# Mutating an antibody Fv against dynein light chain

The target was dynein light chain from Ascaridoidea.

Target sequence: MAFTKQTAVTLKSVDMAYERAMVAEAVAKNQILLEDSNEATIARAIKRRFDDLYGPSWQCVVGKSFGCYVTHQLNQFTHFYIGDYAVLLYKSV

Starting Fv, numbered sequentially along each chain: VH: EVQLQQSGPELVKPGASVKMSCKASGYTFDDVFMNWVKQSHGKSLEWIGRIYVALDSIFYNQKFKGKATLTVDKSSRTAHMELRSLTSADSALYFCVRDDLPKDNVMAYWGQGTTVTVSS VL: DILLTQSPAILSVSPGERVSFSCRASQSVSNYLHWYQQRTNGSPRLVIKYANTLESGIPSRFSGSGSGTDFTLSINSVESEDIADYYCQQSSRSPSTFGGGTKLEIK

The two are predicted to dock like this:
Amino acid sequence: MAFTKQTAVTLKSVDMAYERAMVAEAVAKNQILLEDSNEATIARAIKRRFDDLYGPSWQCVVGKSFGCYVTHQLNQFTHFYIGDYAVLLYKSV
Amino acid sequence: EVQLQQSGPELVKPGASVKMSCKASGYTFDDVFMNWVKQSHGKSLEWIGRIYVALDSIFYNQKFKGKATLTVDKSSRTAHMELRSLTSADSALYFCVRDDLPKDNVMAYWGQGTTVTVSS
Amino acid sequence: DILLTQSPAILSVSPGERVSFSCRASQSVSNYLHWYQQRTNGSPRLVIKYANTLESGIPSRFSGSGSGTDFTLSINSVESEDIADYYCQQSSRSPSTFGGGTKLEIK
């Protein structure tokens, strides 16, 4: 049965400039389209790109369904859905 | 350091299309957003969209979806915007604008602008 | 879309005076508010980012303040090179939007 990968984005909660949040969306979309992608590899790719671009201490969680409550630096938090995945990305204090 | 050189002015007829270019120099042309901004006769500024060059990920202002098409050519370090089905309302000055990655996602580096004039 | 309303449309001041530019957002943009200067026949130039952070290379007479919906750009002693149009821009929500601008004139 062929797998259809979906990349539609829905924002859940955002404290991040829209442009920066778009980087996370772009990386997630790119990773989801890879044949061997999974939650861990998507999270790693987003975190690594953000550490490279914006400095260290980014945390990323990717899953199908989860609750979250975290403390984050001002302007450095996004939580969105892309396809069947939920993505949490933030810079810890 | 970052320099954006835009293509020259365009005089076009209603209904036609125009494709303008924005050539980047002085930096890596991949981990950046290239934005496009319209400045109308009354000097109002409107964000058209942006493309994340590394991944060809395009984000449009919904108002310009169907009007504008954004592309990049990484080998020539050039971004393009095509406007189609031109009307007099499309007559404007169009800027390409690169963000300030990795420092900030702020539209910091502006090209000189391309004037588009739509006349019969 | 978030509407940014700039007032007044024109500010006329004497050299050396303090001037303030107002930008009001239709809903909160937190501190995701940036200010640009555009001289006649020039491209916009970033002056203030994130409400109050001065861009490198911009004179210290420029400052920004505000958060949420009400923002101010100030020049504490206007000089002739400051004659320009000034725009605010928000990056809190898509689509990014600009204010209508305020023209600074010197008497």

Every structure and binding outcome here was predicted by computation, and none was measured.

1. The first design carried heavy p.Arg50His, heavy p.Ser57Leu and light p.Ser96Lys, and its predicted binding was far weaker than that of the reference, the starting Fv. Heavy Arg50 had formed a salt bridge with target Glu19 and rested against Met22, while heavy Ser57 touched target Ala26 and light Ser96 had no lasting contact. The shorter, mostly neutral histidine probably could not keep the bridge, but the complex was not modelled reliably enough to tell.

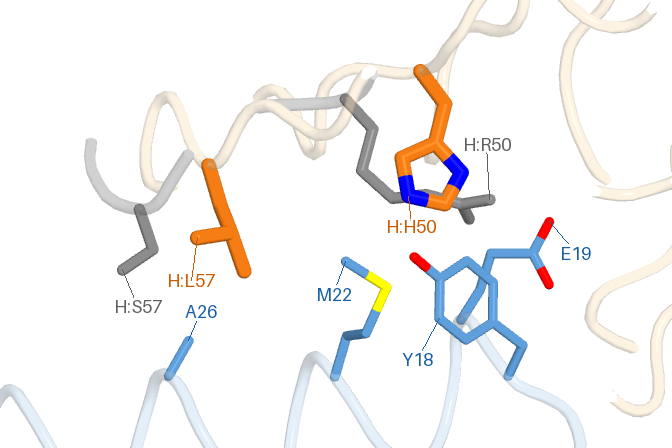
Heavy p.Arg50His and p.Ser57Leu near target Tyr18, Glu19, Met22 and Ala26, with old side chains gray, new ones orange and the target blue. Throughout, dashed lines are the polar contacts of just the one model drawn; the discussion ignores those that don't recur across predictions.

2. With heavy p.Asp31Phe and light p.Ser96Lys, the reference was predicted to remain much the better binder. Heavy Asp31 had paired with target Arg49 and leaned on Leu53, and phenylalanine offered no charge for that pairing. No trustworthy placement emerged, and the light lysine, shared with design 1, could also have been responsible.

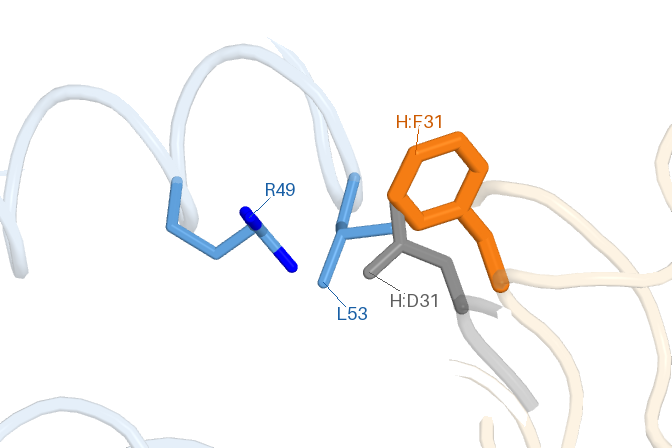
Heavy p.Asp31Phe beside target Arg49 and Leu53.

3. When heavy p.Tyr52Asp and p.Asn105His were introduced, the computed verdict was severe impairment. Heavy Tyr52 had covered target Val23 and Ala26 and hydrogen-bonded to Arg49. Heavy Asn105 had lain against target Glu19 and hydrogen-bonded to Arg20 and Tyr54. The new arrangement was uncertain, though swapping a ring for a small charged group on a nonpolar patch was plausibly costly.

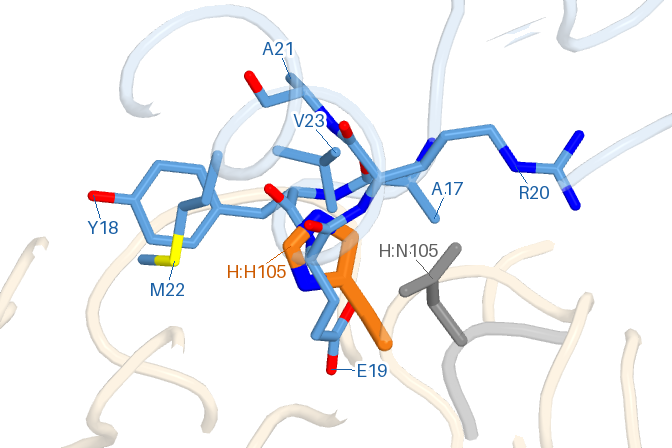
Heavy p.Asn105His, overlaid on the earlier pose, near target Glu19, Arg20 and Val23.

4. The design with heavy p.Asn105Trp and light p.Ser94Leu had far weaker predicted binding than the reference. Tryptophan put a bulky ring into the polar site by target Arg20 and Tyr54, while leucine enlarged a side chain that had touched target Tyr18. Either might have crowded the interface, but there was no dependable model to check.

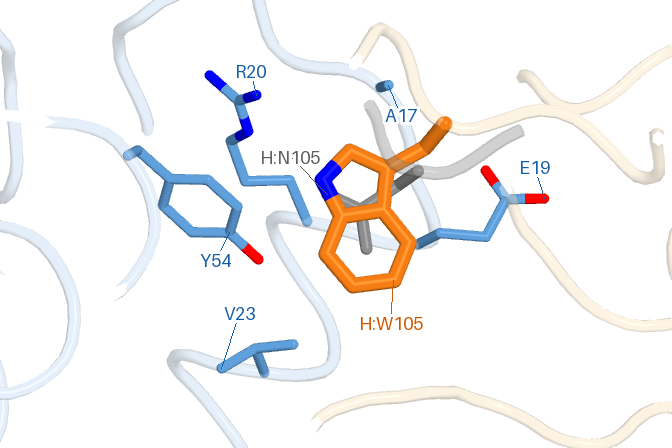
Heavy p.Asn105Trp near target Glu19, Arg20 and Tyr54.

5. Given heavy p.Phe59Asp, heavy p.Leu101Lys and light p.Asn31Gln, the reference was expected to stay far ahead. Heavy Phe59 and Leu101 had rested on target Met22 and Tyr54 respectively, and light Asn31 had hydrogen-bonded to target Asn75. The binding geometry became unclear, perhaps because charges had replaced hydrophobic contacts.

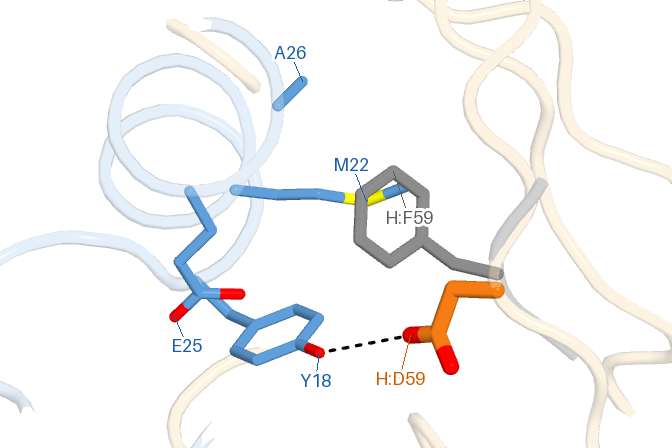
Heavy p.Phe59Asp near target Tyr18, Met22, Glu25 and Ala26.

6. For heavy p.Asp31Tyr with p.Phe59Val, the prediction was a large impairment. Tyrosine removed the charge facing target Arg49, and valine shortened the side chain covering Met22. This design also lacked a reliable pose, so the two effects could not be separated.

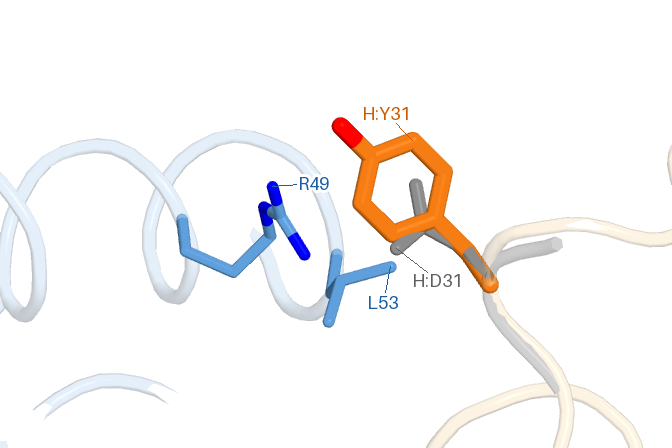
Heavy p.Asp31Tyr, overlaid on the earlier pose, beside target Arg49 and Leu53.

7. The next design combined heavy p.Asp31Glu, p.Pro102Arg and p.Asn105Asp, and its predicted binding was stronger than the reference's. Heavy Glu31 preserved the contacts with target Arg49 and Leu53. Heavy Arg102 still touched target Leu53, as proline had, and added a salt bridge and a backbone hydrogen bond with Asp52. Heavy Asp105 traded asparagine's contacts for a salt bridge to target Arg20. Matching these helix charges probably helped, and the design became the reference.

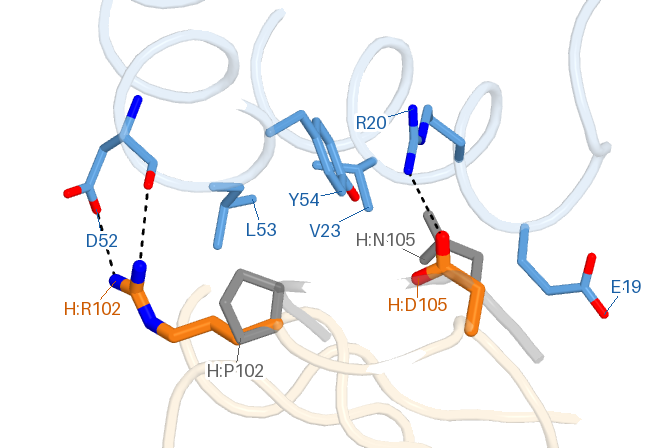
Heavy p.Asn105Asp and p.Pro102Arg near target Arg20, Asp52, Leu53 and Tyr54.

8. With heavy p.Ile58Val, light p.Ser91Asp and light p.Ser94Val, the reference was outperformed in predicted binding. Light Asp91 kept the backbone-to-backbone hydrogen bond with target Tyr18 and added a bond to the backbone of Glu19, despite sitting near that residue's negative charge. Light Val94 reached target Met22 as well as Tyr18, suggesting a better nonpolar fit than serine's. Heavy position 58 stayed off the target, while heavy Asp99 came against target Glu19. All three mutations were carried forward.

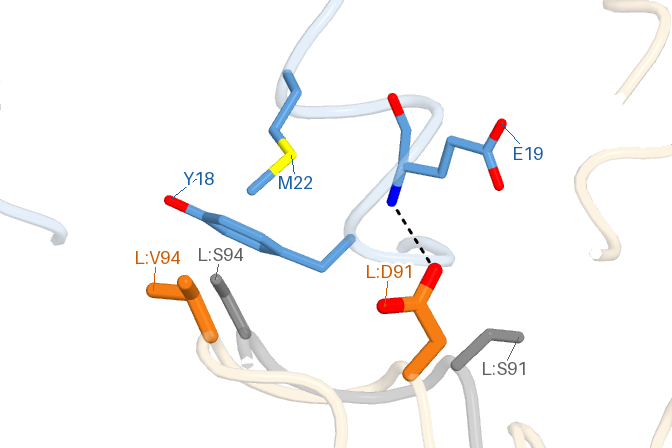
Light p.Ser91Asp and p.Ser94Val beside target Tyr18, Glu19 and Met22.

9. When heavy p.Glu31Asp, p.Arg102Gly and p.Asp105Leu were introduced, the computed verdict was severe impairment. Glycine and leucine could not reproduce the salt bridges to target Asp52 and Arg20. Aspartate at heavy 31 had already paired with target Arg49 in the starting Fv, making the other two mutations likelier causes, although no credible complex was obtained.

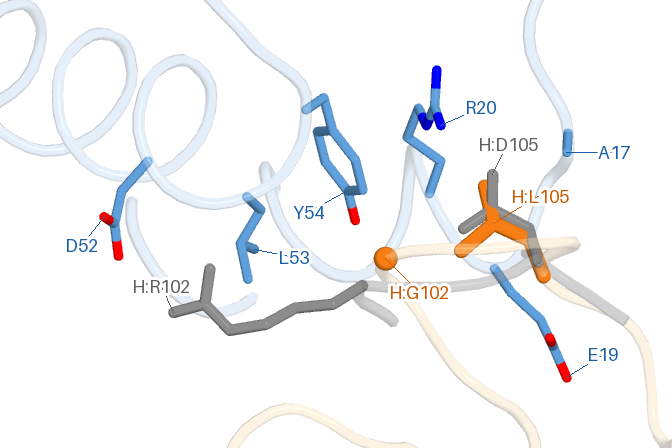
Heavy p.Asp105Leu and p.Arg102Gly near target Arg20, Asp52 and Leu53.

10. The design bearing heavy p.Phe29Ser, heavy p.Asp99Arg and light p.Glu55Ala had stronger predicted binding than the reference. Heavy Asp99 had held a negative charge beside target Glu19, whereas arginine formed a salt bridge there. Meanwhile, heavy Arg50 gave up its own bridge to Glu19, and heavy Phe59 and Asp105 lost packing against target Glu25 and Arg20 respectively. The other mutated positions made no stable target contact, so the charge reversal was the likeliest explanation, though it was not tested alone. This became the reference.

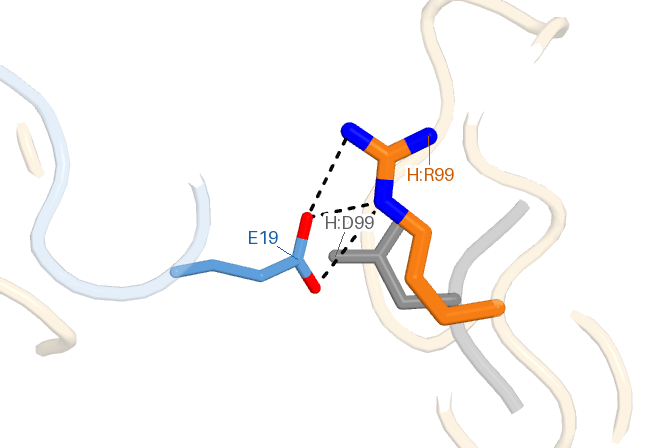
Heavy p.Asp99Arg beside target Glu19.

11. Given heavy p.Phe33His, heavy p.Leu101Tyr and light p.Val94Ile, the reference was predicted to bind far better. Heavy Phe33 had lain over target Glu19 and Val23, heavy Leu101 against Val23, and light Val94 against Tyr18 and Met22. Added polarity or bulk may have disturbed this packing, but the new placement was too uncertain to say.

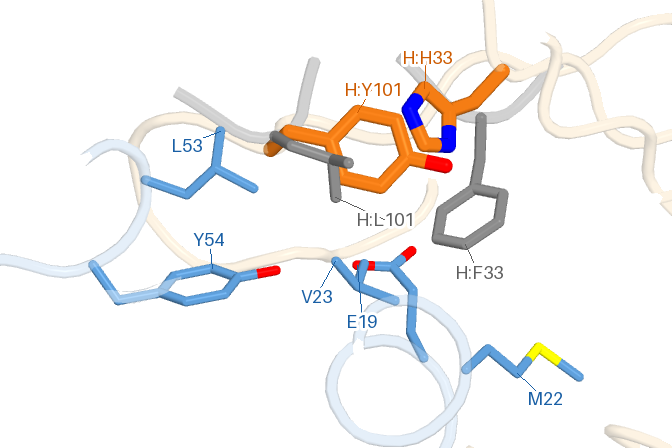
Heavy p.Leu101Tyr and p.Phe33His, overlaid on the earlier pose, near target Glu19, Met22, Val23 and Leu53.

12. For heavy p.Ser57Val with p.Met107Lys, the predicted verdict was improvement. Valine touched target Ala26 as serine had, perhaps suiting its methyl group better, and heavy position 107 remained out of contact. Elsewhere, heavy Phe59 regained target Glu25 and light Tyr32 hydrogen-bonded to target Asp15. Light Asp91 settled against target Tyr18 and was no longer close to the charge of Glu19. The gain may therefore have been partly indirect. Both mutations entered the reference.

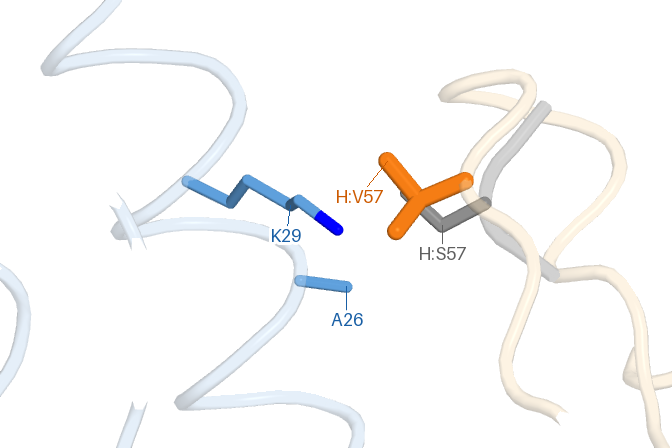
Heavy p.Ser57Val near target Ala26 and Lys29.

13. The design with heavy p.Arg99Gln and p.Arg102Lys had weaker predicted binding than the reference. Glutamine only grazed target Glu19, losing the salt bridge, while lysine kept the bridge to Asp52 but left Leu53. Heavy Arg50 also lost contact with target Glu19, and light Asp91 again approached its charge. Arginine apparently offered useful packing as well as charge.

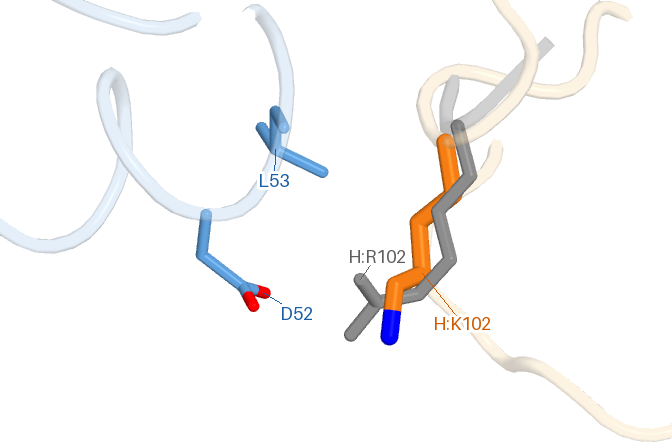
Heavy p.Arg102Lys beside target Asp52 and Leu53.

14. With heavy p.Arg50His, heavy p.Val57Phe and light p.Asn31Thr, the reference remained the better predicted binder. Histidine merely brushed target Tyr18 and Met22, whereas arginine had lain against Glu19 and Met22. Phenylalanine reached target Lys29 as well as Ala26, but heavy Phe59 lost Glu25 and Ala26, possibly displaced by the new ring. Heavy Glu31 also packed less against target Arg49, while light Ser96 gained Tyr18. Light position 31 hardly reached target Asn75 in either form.

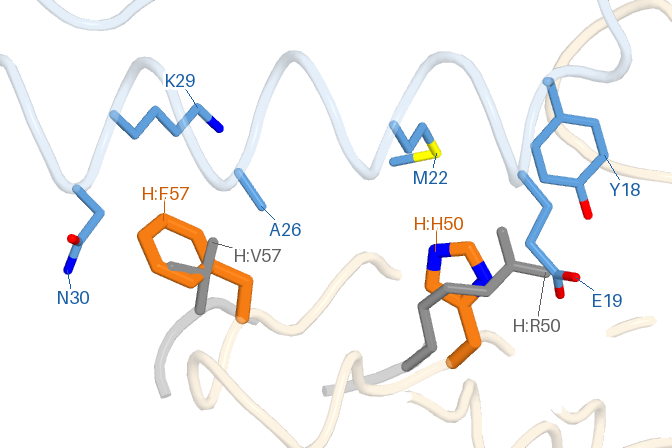
Heavy p.Val57Phe and p.Arg50His near target Glu19, Met22, Ala26 and Lys29.

15. When heavy p.Phe33Tyr, p.Leu55Tyr and p.Phe59Leu were introduced, the computed verdict was a large impairment. Heavy Tyr33 gained a hydrogen bond to the backbone of target Glu19 but lost Val23. Heavy Tyr55 kept target Val27 and Asn30 but left Ala26, and heavy Leu59 shifted from Glu25 and Ala26 toward Tyr18. Heavy Arg50 and Arg99 lost packing on target Glu19, heavy Tyr52 lost its bond to target Arg49, and heavy Arg102 neared that same positive residue. The new hydrogen bond seemingly could not offset these disruptions.

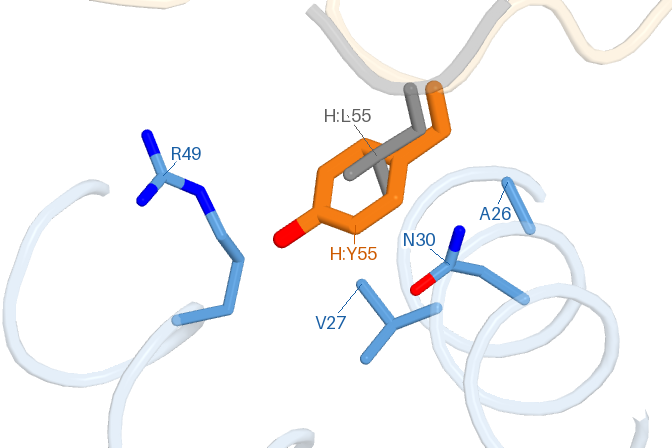
Heavy p.Leu55Tyr near target Ala26, Val27, Asn30 and Arg49.

16. The design carrying heavy p.Arg99Gly, light p.Asp91Ser and light p.Arg93Asp had far weaker predicted binding than the reference. Glycine abandoned target Glu19. Light Ser91 retained only the backbone bond to target Tyr18, and light position 93 lost its faint contact there. Heavy Arg50 gained target Tyr18, but heavy Tyr52, heavy Leu55 and light Tyr32 lost contacts with target Arg49, Ala26 and Asp15 respectively. As in design 13, leaving Glu19 without heavy Arg99 probably contributed.

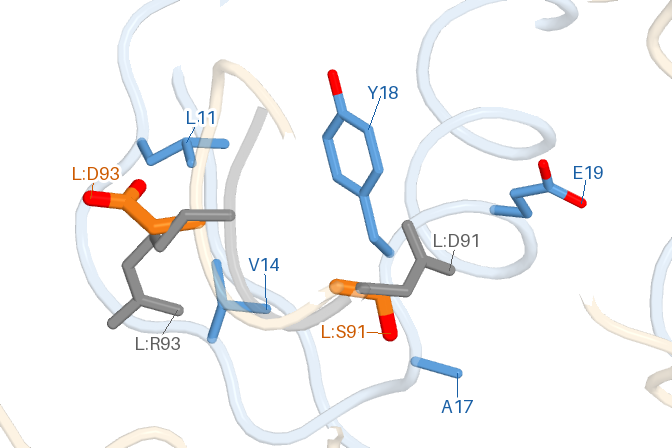
Light p.Asp91Ser and p.Arg93Asp near target Ala17, Tyr18 and Glu19.

Design 12 was the best overall, with a confidently modelled interface and far stronger predicted binding than the starting Fv. It accumulated the mutations of designs 7, 8, 10 and 12.

Final sequence: VH: EVQLQQSGPELVKPGASVKMSCKASGYTSDEVFMNWVKQSHGKSLEWIGRIYVALDVVFYNQKFKGKATLTVDKSSRTAHMELRSLTSADSALYFCVRRDLRKDDVKAYWGQGTTVTVSS VL: DILLTQSPAILSVSPGERVSFSCRASQSVSNYLHWYQQRTNGSPRLVIKYANTLASGIPSRFSGSGSGTDFTLSINSVESEDIADYYCQQDSRVPSTFGGGTKLEIK

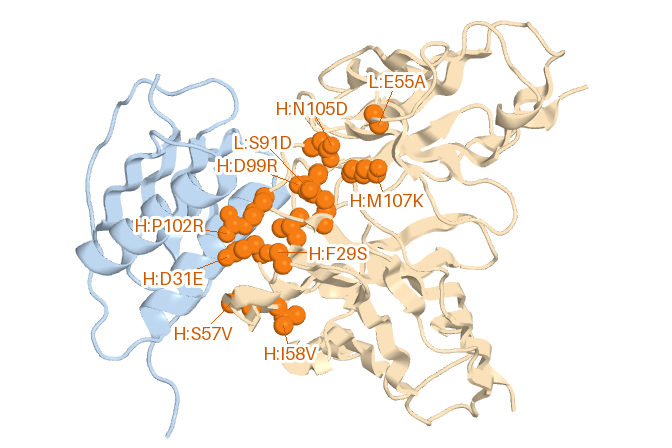
The final complex, with the target pale blue, the binder pale orange and side chains differing from the start as orange spheres.

The predictions favored nonpolar coverage of the target helix face containing Met22, Val23, Ala26 and Val27. Heavy Phe33, Tyr52 and Phe59 supplied rings, heavy Leu55, Val57 and Leu101 supplied aliphatic side chains, and heavy Arg50 and light Val94 helped cover Met22. Around this patch, they favored complementary charges: arginine at heavy 99 and 102 for target Glu19 and Asp52, and an acid at heavy 31 for target Arg49. Heavy Asp105 was retained, though its bridge to target Arg20 was not among the final interface's main contacts. Light Asp91 bonded to the target backbone at Tyr18 and Glu19, while light Tyr32 bonded to target Asp15, Met16 and Asn75.

The predictions disfavored designs that removed those charge pairs, put charges in place of hydrophobic contacts, or enlarged heavy positions 55, 101 or 105 or went beyond valine at heavy 57 or light 94. Because mutations always came in groups, these preferences remained inferences about each position.